Point mutations in a minibinder against Vibrio alpha-ribazole phosphatase

The binder covers a surface of Vibrio alpha-ribazole phosphatase made up of a helical patch, where aromatic side chains lie among charged ones, and a neighbouring pocket. All structures and binding outcomes described here come from computation, not from experiment.

Target sequence: MSVNIYLIRHGKTLGAAALNGRTDVEVAKKTQQEICQKLLEQYEFTQVVSSPLSRCWELGKLLHQTKPSLSLQSVAAFQELDFGRYDGVPYDELGENWRDLEAFWQAPEKVTLPGAEPLSLGFARVQLAWQQLVLGCQTDTALIAHGGTIRFILADVLGVNWANPKWYSTLEIANQSVTHIEINRYQGETFFKVKTIGARL

Starting binder, 73 residues: MSEREREREEIIRELFRLFGEFFRDGADDEEDKEEILRVAERLYEEFKDDSDDPIRLYRFAKAIVFSGALDAF

Co-folded model of the target and the binder:
Amino acid sequence: MSVNIYLIRHGKTLGAAALNGRTDVEVAKKTQQEICQKLLEQYEFTQVVSSPLSRCWELGKLLHQTKPSLSLQSVAAFQELDFGRYDGVPYDELGENWRDLEAFWQAPEKVTLPGAEPLSLGFARVQLAWQQLVLGCQTDTALIAHGGTIRFILADVLGVNWANPKWYSTLEIANQSVTHIEINRYQGETFFKVKTIGARL
Amino acid sequence: MSEREREREEIIRELFRLFGEFFRDGADDEEDKEEILRVAERLYEEFKDDSDDPIRLYRFAKAIVFSGALDAF
């Protein structure tokens, strides 16, 4: 039996450009409507799982409202990384703190921004939640999440070193994109096939 | 604060404002990439002999423009 899981990166966010993790920035309602329409036109799924952050959850609610037969649930572990002191801070307000961001981007497995969630803990919580979803998932599913969480899931599935900074800087997963993972269960084992990465809607 | 330090601070602020516009509106606008790089190059050329900060910031700007790392999350 195979199950398809569609990882959806939320749409482009409103507001000033910033490193947005736990800061609850929004996506424009028109953009959410466009994403909802395109998903229902192009993909078949019966379950929606979402990060609780508004940029994801509002899309999940819109999908359920448009097609009430879809189940909908929120999973906190699929939230974006918490960037602590720098979470939601506009780039043009950094001043000398740009050095902290440079250090983080050069070695994200070693450098944790002040008050931030270490990358290793972010990976661990997403990996556990992903494994629980895979274990219990019986029907085709849309998972609405973030650039970081989708990268963590792909790293787990593909056996890639999540601590390599190139995983974040060279892999493009655009806003409003779909990553398709097929799960096959055979004789008590689970097998994955990554069908597409970051296909734009 | 010296006049030179103020000028450097203004260039850095302009650079990060351009980053904000570039990544908020999308990553494929060649005019925005060129402007970011011009501002970063100005910082490098004017201040490269004062400290390693301008060199590092110039390298960071190039890396960001070509990799999209700030858009990863």
């Amino acid at each position: 039996m195979s199950v398809n899981i569609y990882l959806i990166r939320h749409g482009k966010t409103l507001g000033a450009a910033a490193l947005n993790g736990r800061t609850d920035v929004e996506v424009a309602k028109k953009t959410q409507q466009e994403i909802c329409q395109k998903l229902l036109e192009q993909y078949e799924f019966t379950q929606v799982v979402s990060s609780p952050l508004s940029r994801c959850w509002e899309l999940g609610k819109l999908l359920h409202q448009t097609k009430p037969s879809l189940s909908l649930q929120s999973v906190a572990a699929f939230q974006e990384l918490d960037f602590g002191r720098y979470d939601g801070v506009p780039y043009d307000e950094l001043g000398e703190n740009w050095r902290d961001l440079e250090a983080f981007w050069q070695a994200p497995e070693k450098v944790t921004l002040p008050g931030a969630e270490p990358l290793s803990l972010g990976f661990a919580r997403v990996q556990l939640a992903w494994q629980q979803l895979v274990l219990g998932c019986q029907t085709d599913t849309a998972l609405i999440a973030h650039g970081g969480t989708i990268r963590f899931i792909l790293a787990d599935v593909l056996g890639v070193n999540w601590a390599n900074p190139k995983w974040y800087s060279t892999l493009e997963i655009a806003n409003q994109s779909v990553t398709h993972i097929e799960i096959n269960r055979y004789q008590g084992e689970t097998f994955f096939k990554v069908k597409t990465i970051g296909a734009r809607l | 604060m010296s006049e030179r330090e103020r000028e450097r601070e203004e260039i850095i602020r302009e650079l990060f404002r351009l980053f904000g516009e570039f990544f908020r509106d999308g990553a494929d606008d060649e005019e925005d990439k060129e402007e970011i790089l011009r501002v970063a190059e100005r910082l490098y050329e004017e201040f490269k002999d004062d400290s390693d900060d301008p060199i590092r910031l110039y390298r960071f700007a190039k890396a960001i423009v070509f990799s999209g790392a700030l858009d990863a999350f």

At the start, binder helices 1 and 3 lie against the patch around target Y91, W98 and W105, while the C-terminal loop reaches toward target R9, F83 and Y168. Each design makes one mutation in the parent, the best design so far, and the mutation is carried forward only if predicted binding improves.

K62V replaces a helix 3 lysine that has no lasting contact with the target. Predicted binding is improved, and this design becomes the parent. The valine makes no lasting contact either, but binder A72 gains a backbone hydrogen bond with target G148 and binder F73 meets target L81, while binder A69 leaves target S169. The benefit may be indirect, through the seating of the loop.

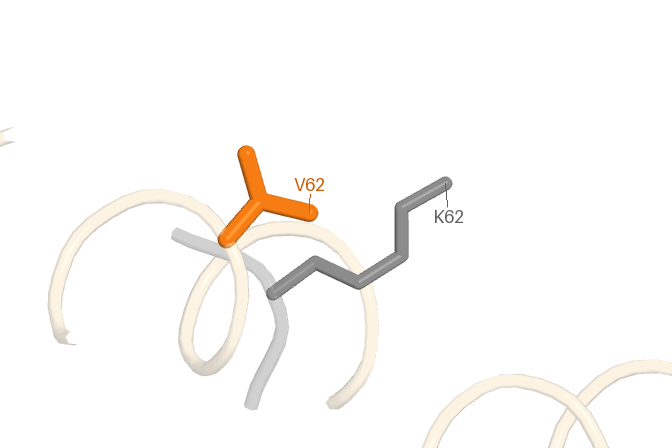
K62V, with the old side chain gray and the new one orange; target residues, blue in other close-ups, are too distant to be drawn. The close-ups each come from a single predicted structure, whose polar contacts are dashed; some don't hold up in repeat predictions, and the text doesn't count them.

D53I changes a helix 3 aspartate that rests against target W98 and forms a salt bridge with target R99. The design is less likely to bind, by the model. Isoleucine keeps the tryptophan contact but cannot pair with arginine, which suggests that the negative charge matters here.

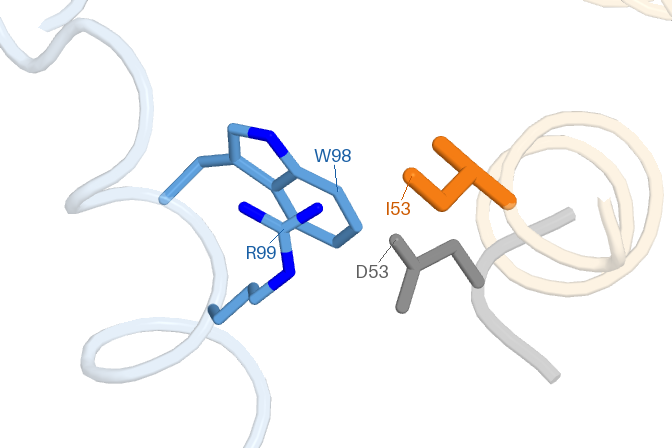
D53I beside target W98 and R99.

L57I alters a helix 3 leucine that touches target W98. Predicted binding is essentially unchanged. Isoleucine touches the same tryptophan, and its similar size and hydrophobicity probably let it stand in for leucine.

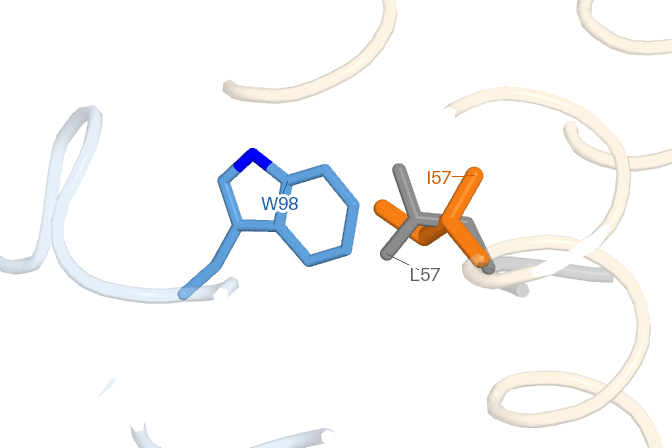
L57I with target W98.

F60N removes a helix 3 ring that lies against target L101, E102 and W105. The result is expected to be a much weaker binder. Asparagine hydrogen-bonds to target E102 and Q106 but loses L101 and W105. The new polar bonds, which compete with water, apparently cannot make up for the lost hydrophobic packing.

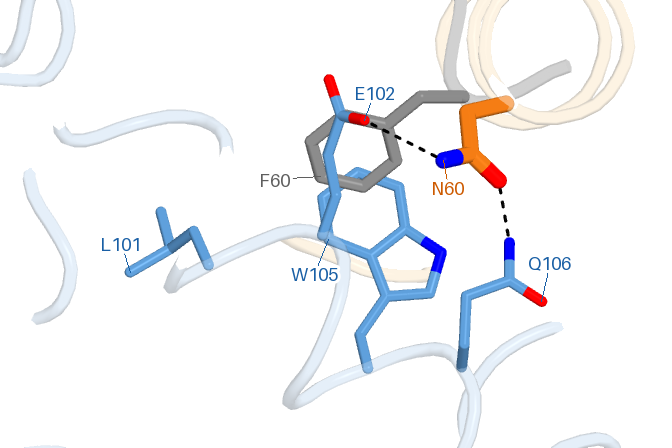
F60N among target L101, E102, W105 and Q106.

D53E adds a methylene group to the aspartate that contacts target W98 and pairs with R99. Predicted binding is greatly improved, and the design becomes the parent, carrying K62V as well. Glutamate keeps the salt bridge, gives up the W98 contact, and the pose shifts. On helix 1, binder R13 now meets target E96, and binder F16 exchanges target L94 for E96 and R99. The longer acid may preserve the charge pair while letting helix 1 settle more favorably.

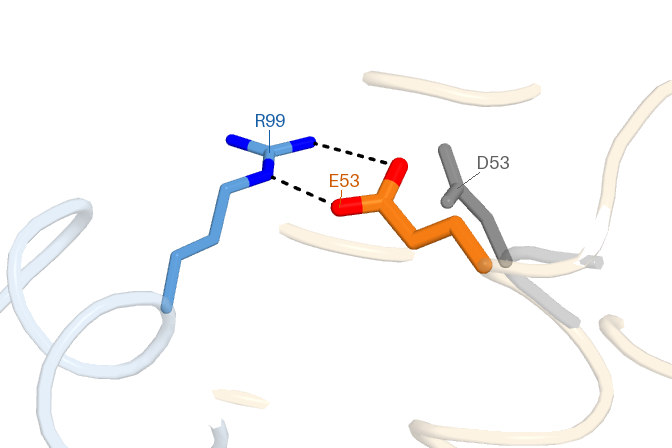
D53E with target R99, the old binder superimposed on the new pose.

R24K exchanges a helix 1 arginine that forms a salt bridge with target D92. By the model, the design is about as likely to bind as the parent. Lysine only grazes D92, so this salt bridge seems to contribute little by itself.

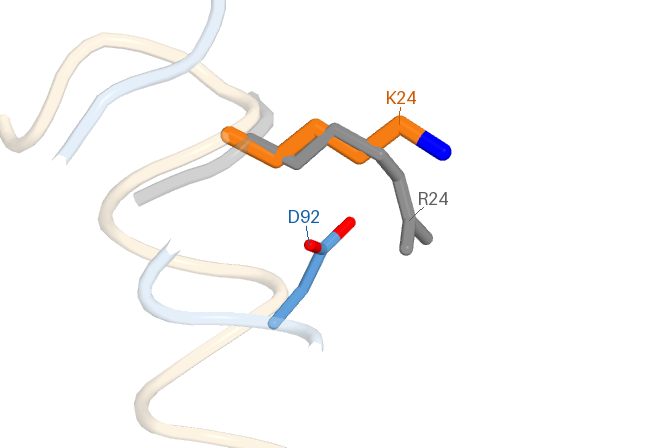
R24K near target D92.

F19L shrinks a helix 1 side chain that leans on target W98. Predicted binding stays level. Leucine still reaches the tryptophan, and binder F16 gains a backbone hydrogen bond to it. An aliphatic side chain appears to serve as well as a ring here.

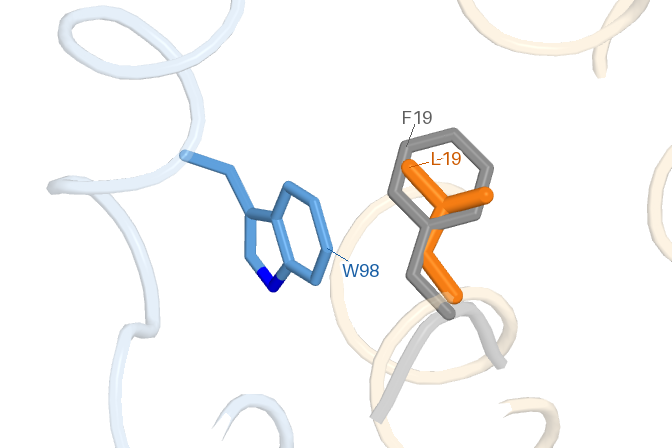
F19L beside target W98.

R13K replaces the helix 1 arginine lying against target E96. The design is expected to bind about as well as the parent. Lysine keeps the positive charge but hardly reaches E96, suggesting that close contact is dispensable at this position.

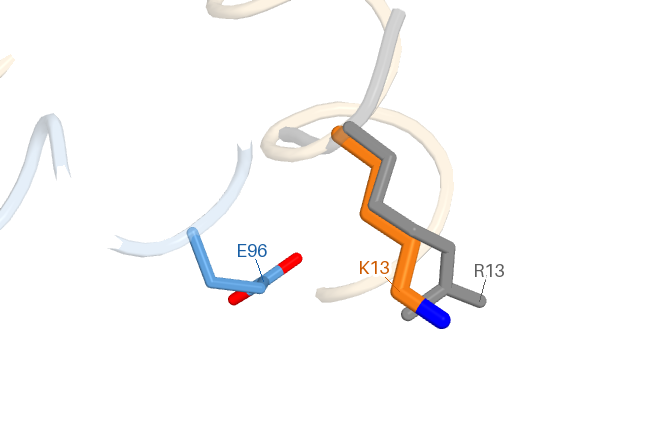
R13K with target E96.

G20Y puts a large ring on helix 1, where glycine only brushes target Y91, D92 and W98. Predicted binding is reduced. The tyrosine presses against D92, while binder R24 loses its salt bridge to that residue and binder R13 leaves target E96. Since the lysine designs loosen those contacts at no evident cost, crowding by the ring is the likelier cause.

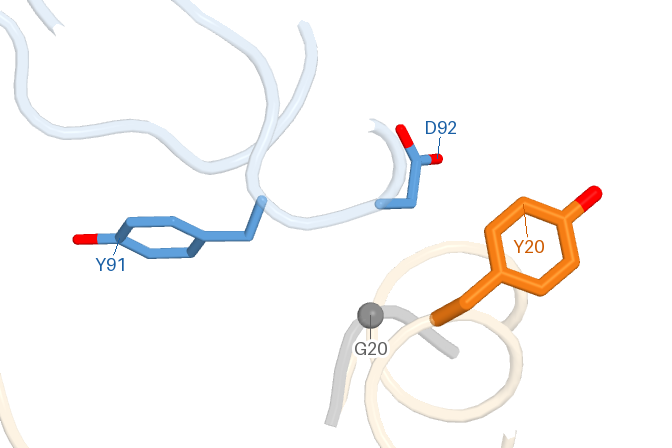
G20Y next to target Y91 and D92.

R59K changes a helix 3 arginine in glancing contact with target W105. There is no appreciable change in predicted binding. Lysine is just as marginal to the interface, which probably explains the tolerance.

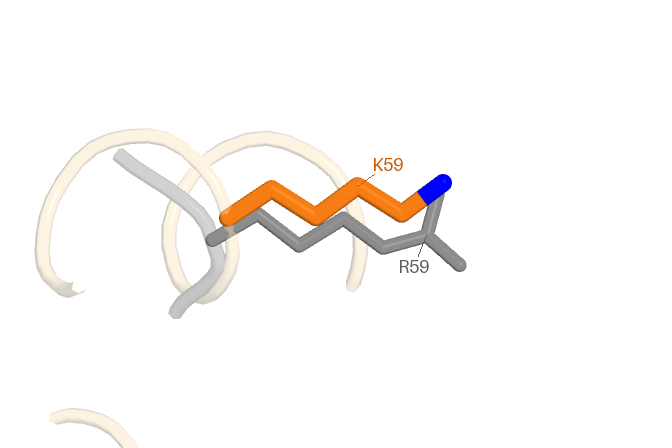
R59K, with no target residue near enough to be drawn.

L70F enlarges a loop residue that sits against target Y91 and W98. The model finds the design neither more nor less likely to bind. Phenylalanine keeps those neighbours, adds target L101 and W105, and makes a backbone hydrogen bond to Y91, while binder F73 loses target F104. The contacts do not explain why the broader packing brings no gain.

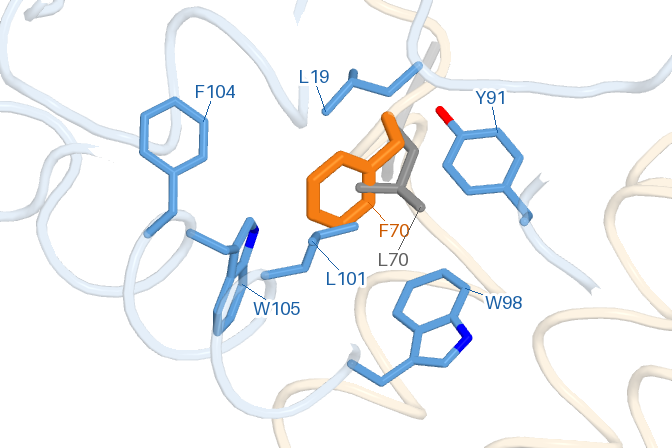
L70F among target L19, Y91, W98, L101, F104 and W105.

R56K replaces a helix 3 arginine that lies along target E102 and forms a salt bridge with it. Predicted binding is about the same. Lysine retains only a faint contact with E102, so this charge pair also appears to be optional.

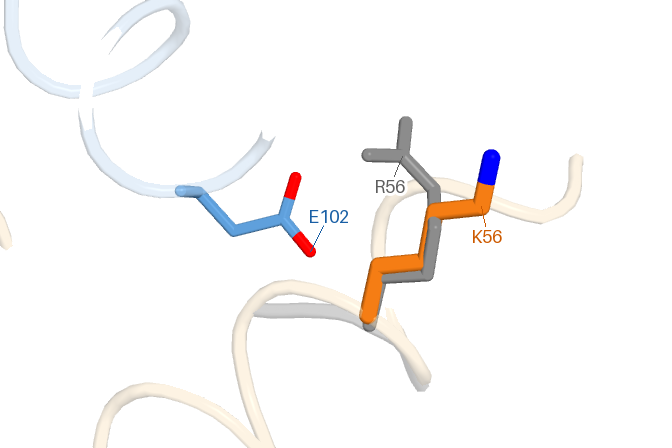
R56K with target E102.

F73D puts an acid at the binder's C-terminus, where phenylalanine occupies a pocket lined by target E80, L81, F83, F104, L119, G148 and Y168. The design is expected to be a comparable binder. Aspartate finds different partners, forming salt bridges with target R9 and R55, hydrogen bonds to H10 and H146, and backbone hydrogen bonds to T13 and N20. This polar network plausibly offsets the lost packing and the nearby like charge of target E80.

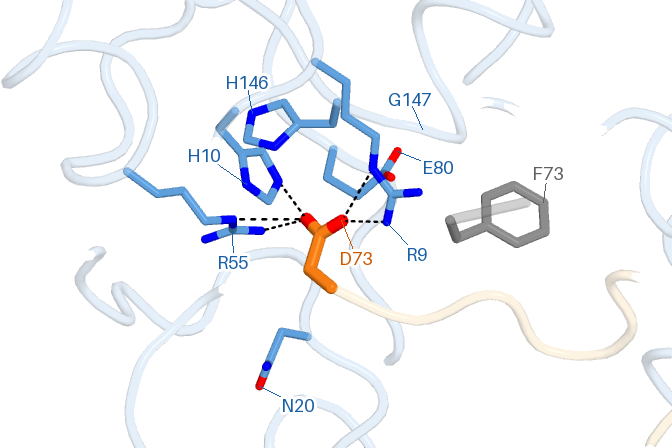
F73D with target R9, H10, N20, R55, E80 and H146, the old binder superimposed on the new pose.

F23L alters a helix 1 phenylalanine in contact with target Y91 and W98. The design is far less likely to bind, by the model. Leucine keeps Y91 and picks up target A17, but neither it nor binder L70 now reaches W98. The ring probably holds together a hydrophobic cluster that the smaller side chain cannot span.

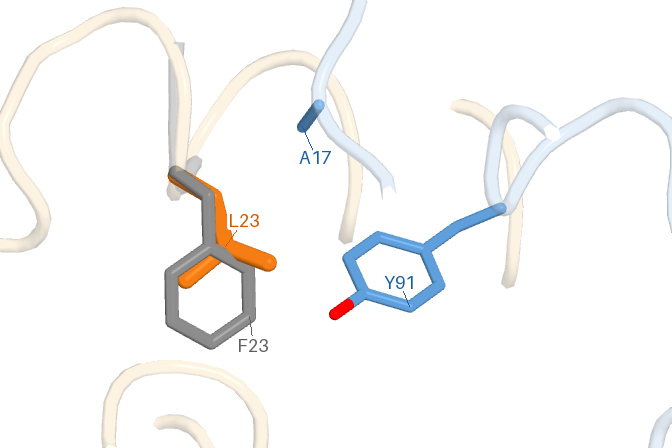
F23L with target A17 and Y91, the old binder superimposed on the new pose.

A69Y adds bulk to a loop alanine that touches target W105. Predicted binding holds steady. Tyrosine keeps W105 and extends to target F104, Y168 and S169, but binder F73 loses F104, so the new ring may partly redistribute existing packing.

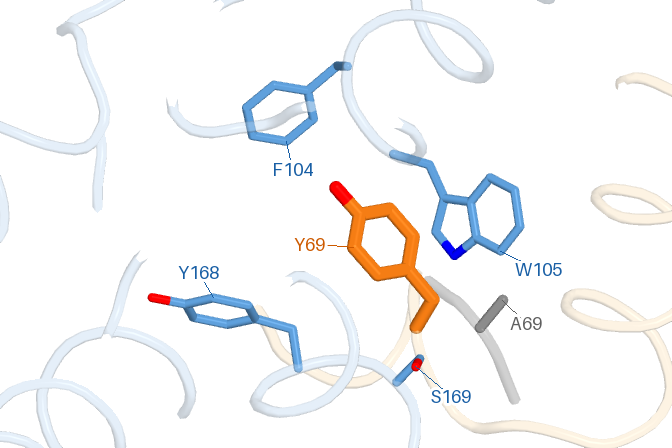
A69Y among target F104, W105, Y168 and S169.

A69G removes the methyl group that the same alanine places against target W105. The design is about as likely to bind as the parent, by the model. Glycine loses that contact and only skims target S169. Taken with the tyrosine result, this suggests that side-chain size matters little here.

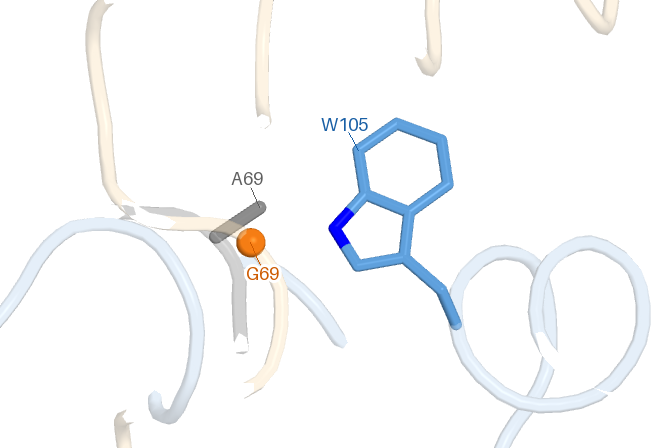
A69G beside target W105.

F73L substitutes an aliphatic side chain for the terminal ring in the target pocket around L81, F83 and Y168. A weaker binder is expected. Leucine retains target F83, F104 and Y168 but loses E80, L81, L119 and G148, and binder D71 loses its backbone hydrogen bond to target R9. Leucine seems to underfill the pocket while offering none of the polar compensation that aspartate provides.

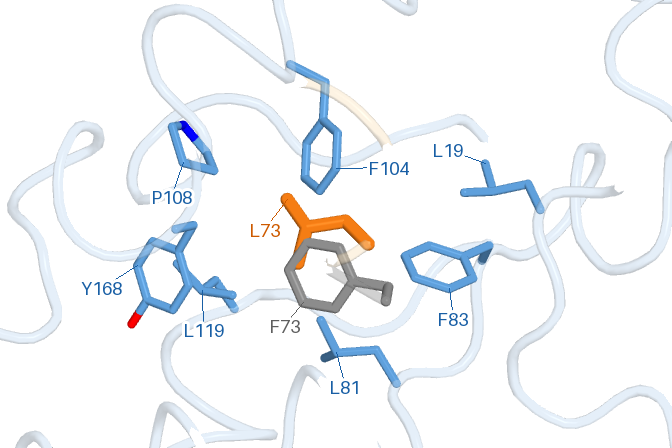
F73L among target L19, L81, F83, F104, P108, L119 and Y168.

L57N introduces an amide on helix 3, where the leucine of the current parent rests on target E102. Predicted binding is reduced. Asparagine hydrogen-bonds to E102, while binder R56 leaves that glutamate for target Q106. Because isoleucine is tolerated here in the earlier parent, and R56K gives up the salt bridge without evident cost, the loss of hydrophobic character is the likelier reason.

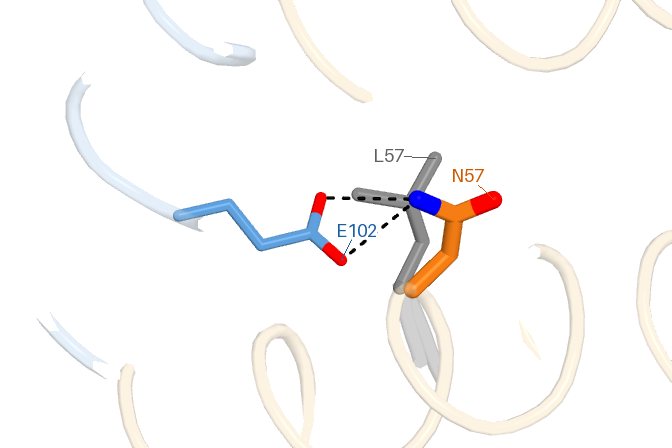
L57N with target E102.

The best design overall carries K62V and D53E. It is expected to be a much stronger binder than the starting design, and its interface is predicted with confidence.

Final sequence: MSEREREREEIIRELFRLFGEFFRDGADDEEDKEEILRVAERLYEEFKDDSDEPIRLYRFAVAIVFSGALDAF

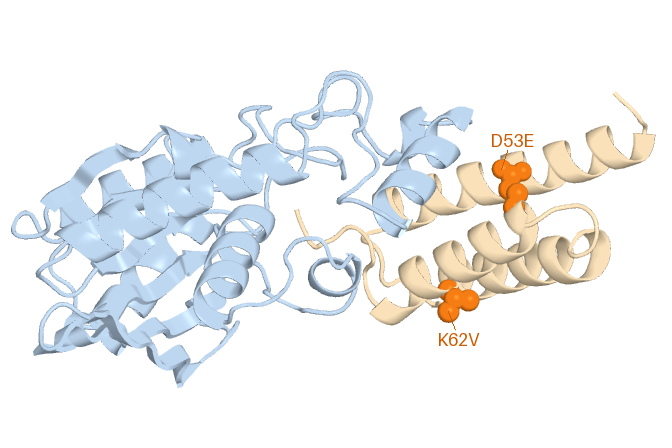
The final complex, with the target pale blue, the binder pale orange, and the side chains from K62V and D53E as orange spheres.

Against this target, the predictions favor a hydrophobic face over the helical patch, with binder F23 spanning target Y91 and W98 and binder F60 covering target W98, E102 and W105. They favor an acid at binder position 53 to pair with target R99, glutamate much more than aspartate, and valine over lysine at position 62, outside the contact surface. Binder position 73 can take either a phenylalanine that fills the pocket or an aspartate that reaches the target's nearby arginines and histidines.

Binder positions 19 and 57 accept the alternative hydrophobic residues tried, positions 13, 24, 56 and 59 each accept lysine for arginine, and extra bulk at 69 or 70 brings no predicted gain. The predictions disfavor leucine at binder position 23 or 73, asparagine at 57 or 60, an uncharged isoleucine at 53, and a large ring in place of the glycine at 20.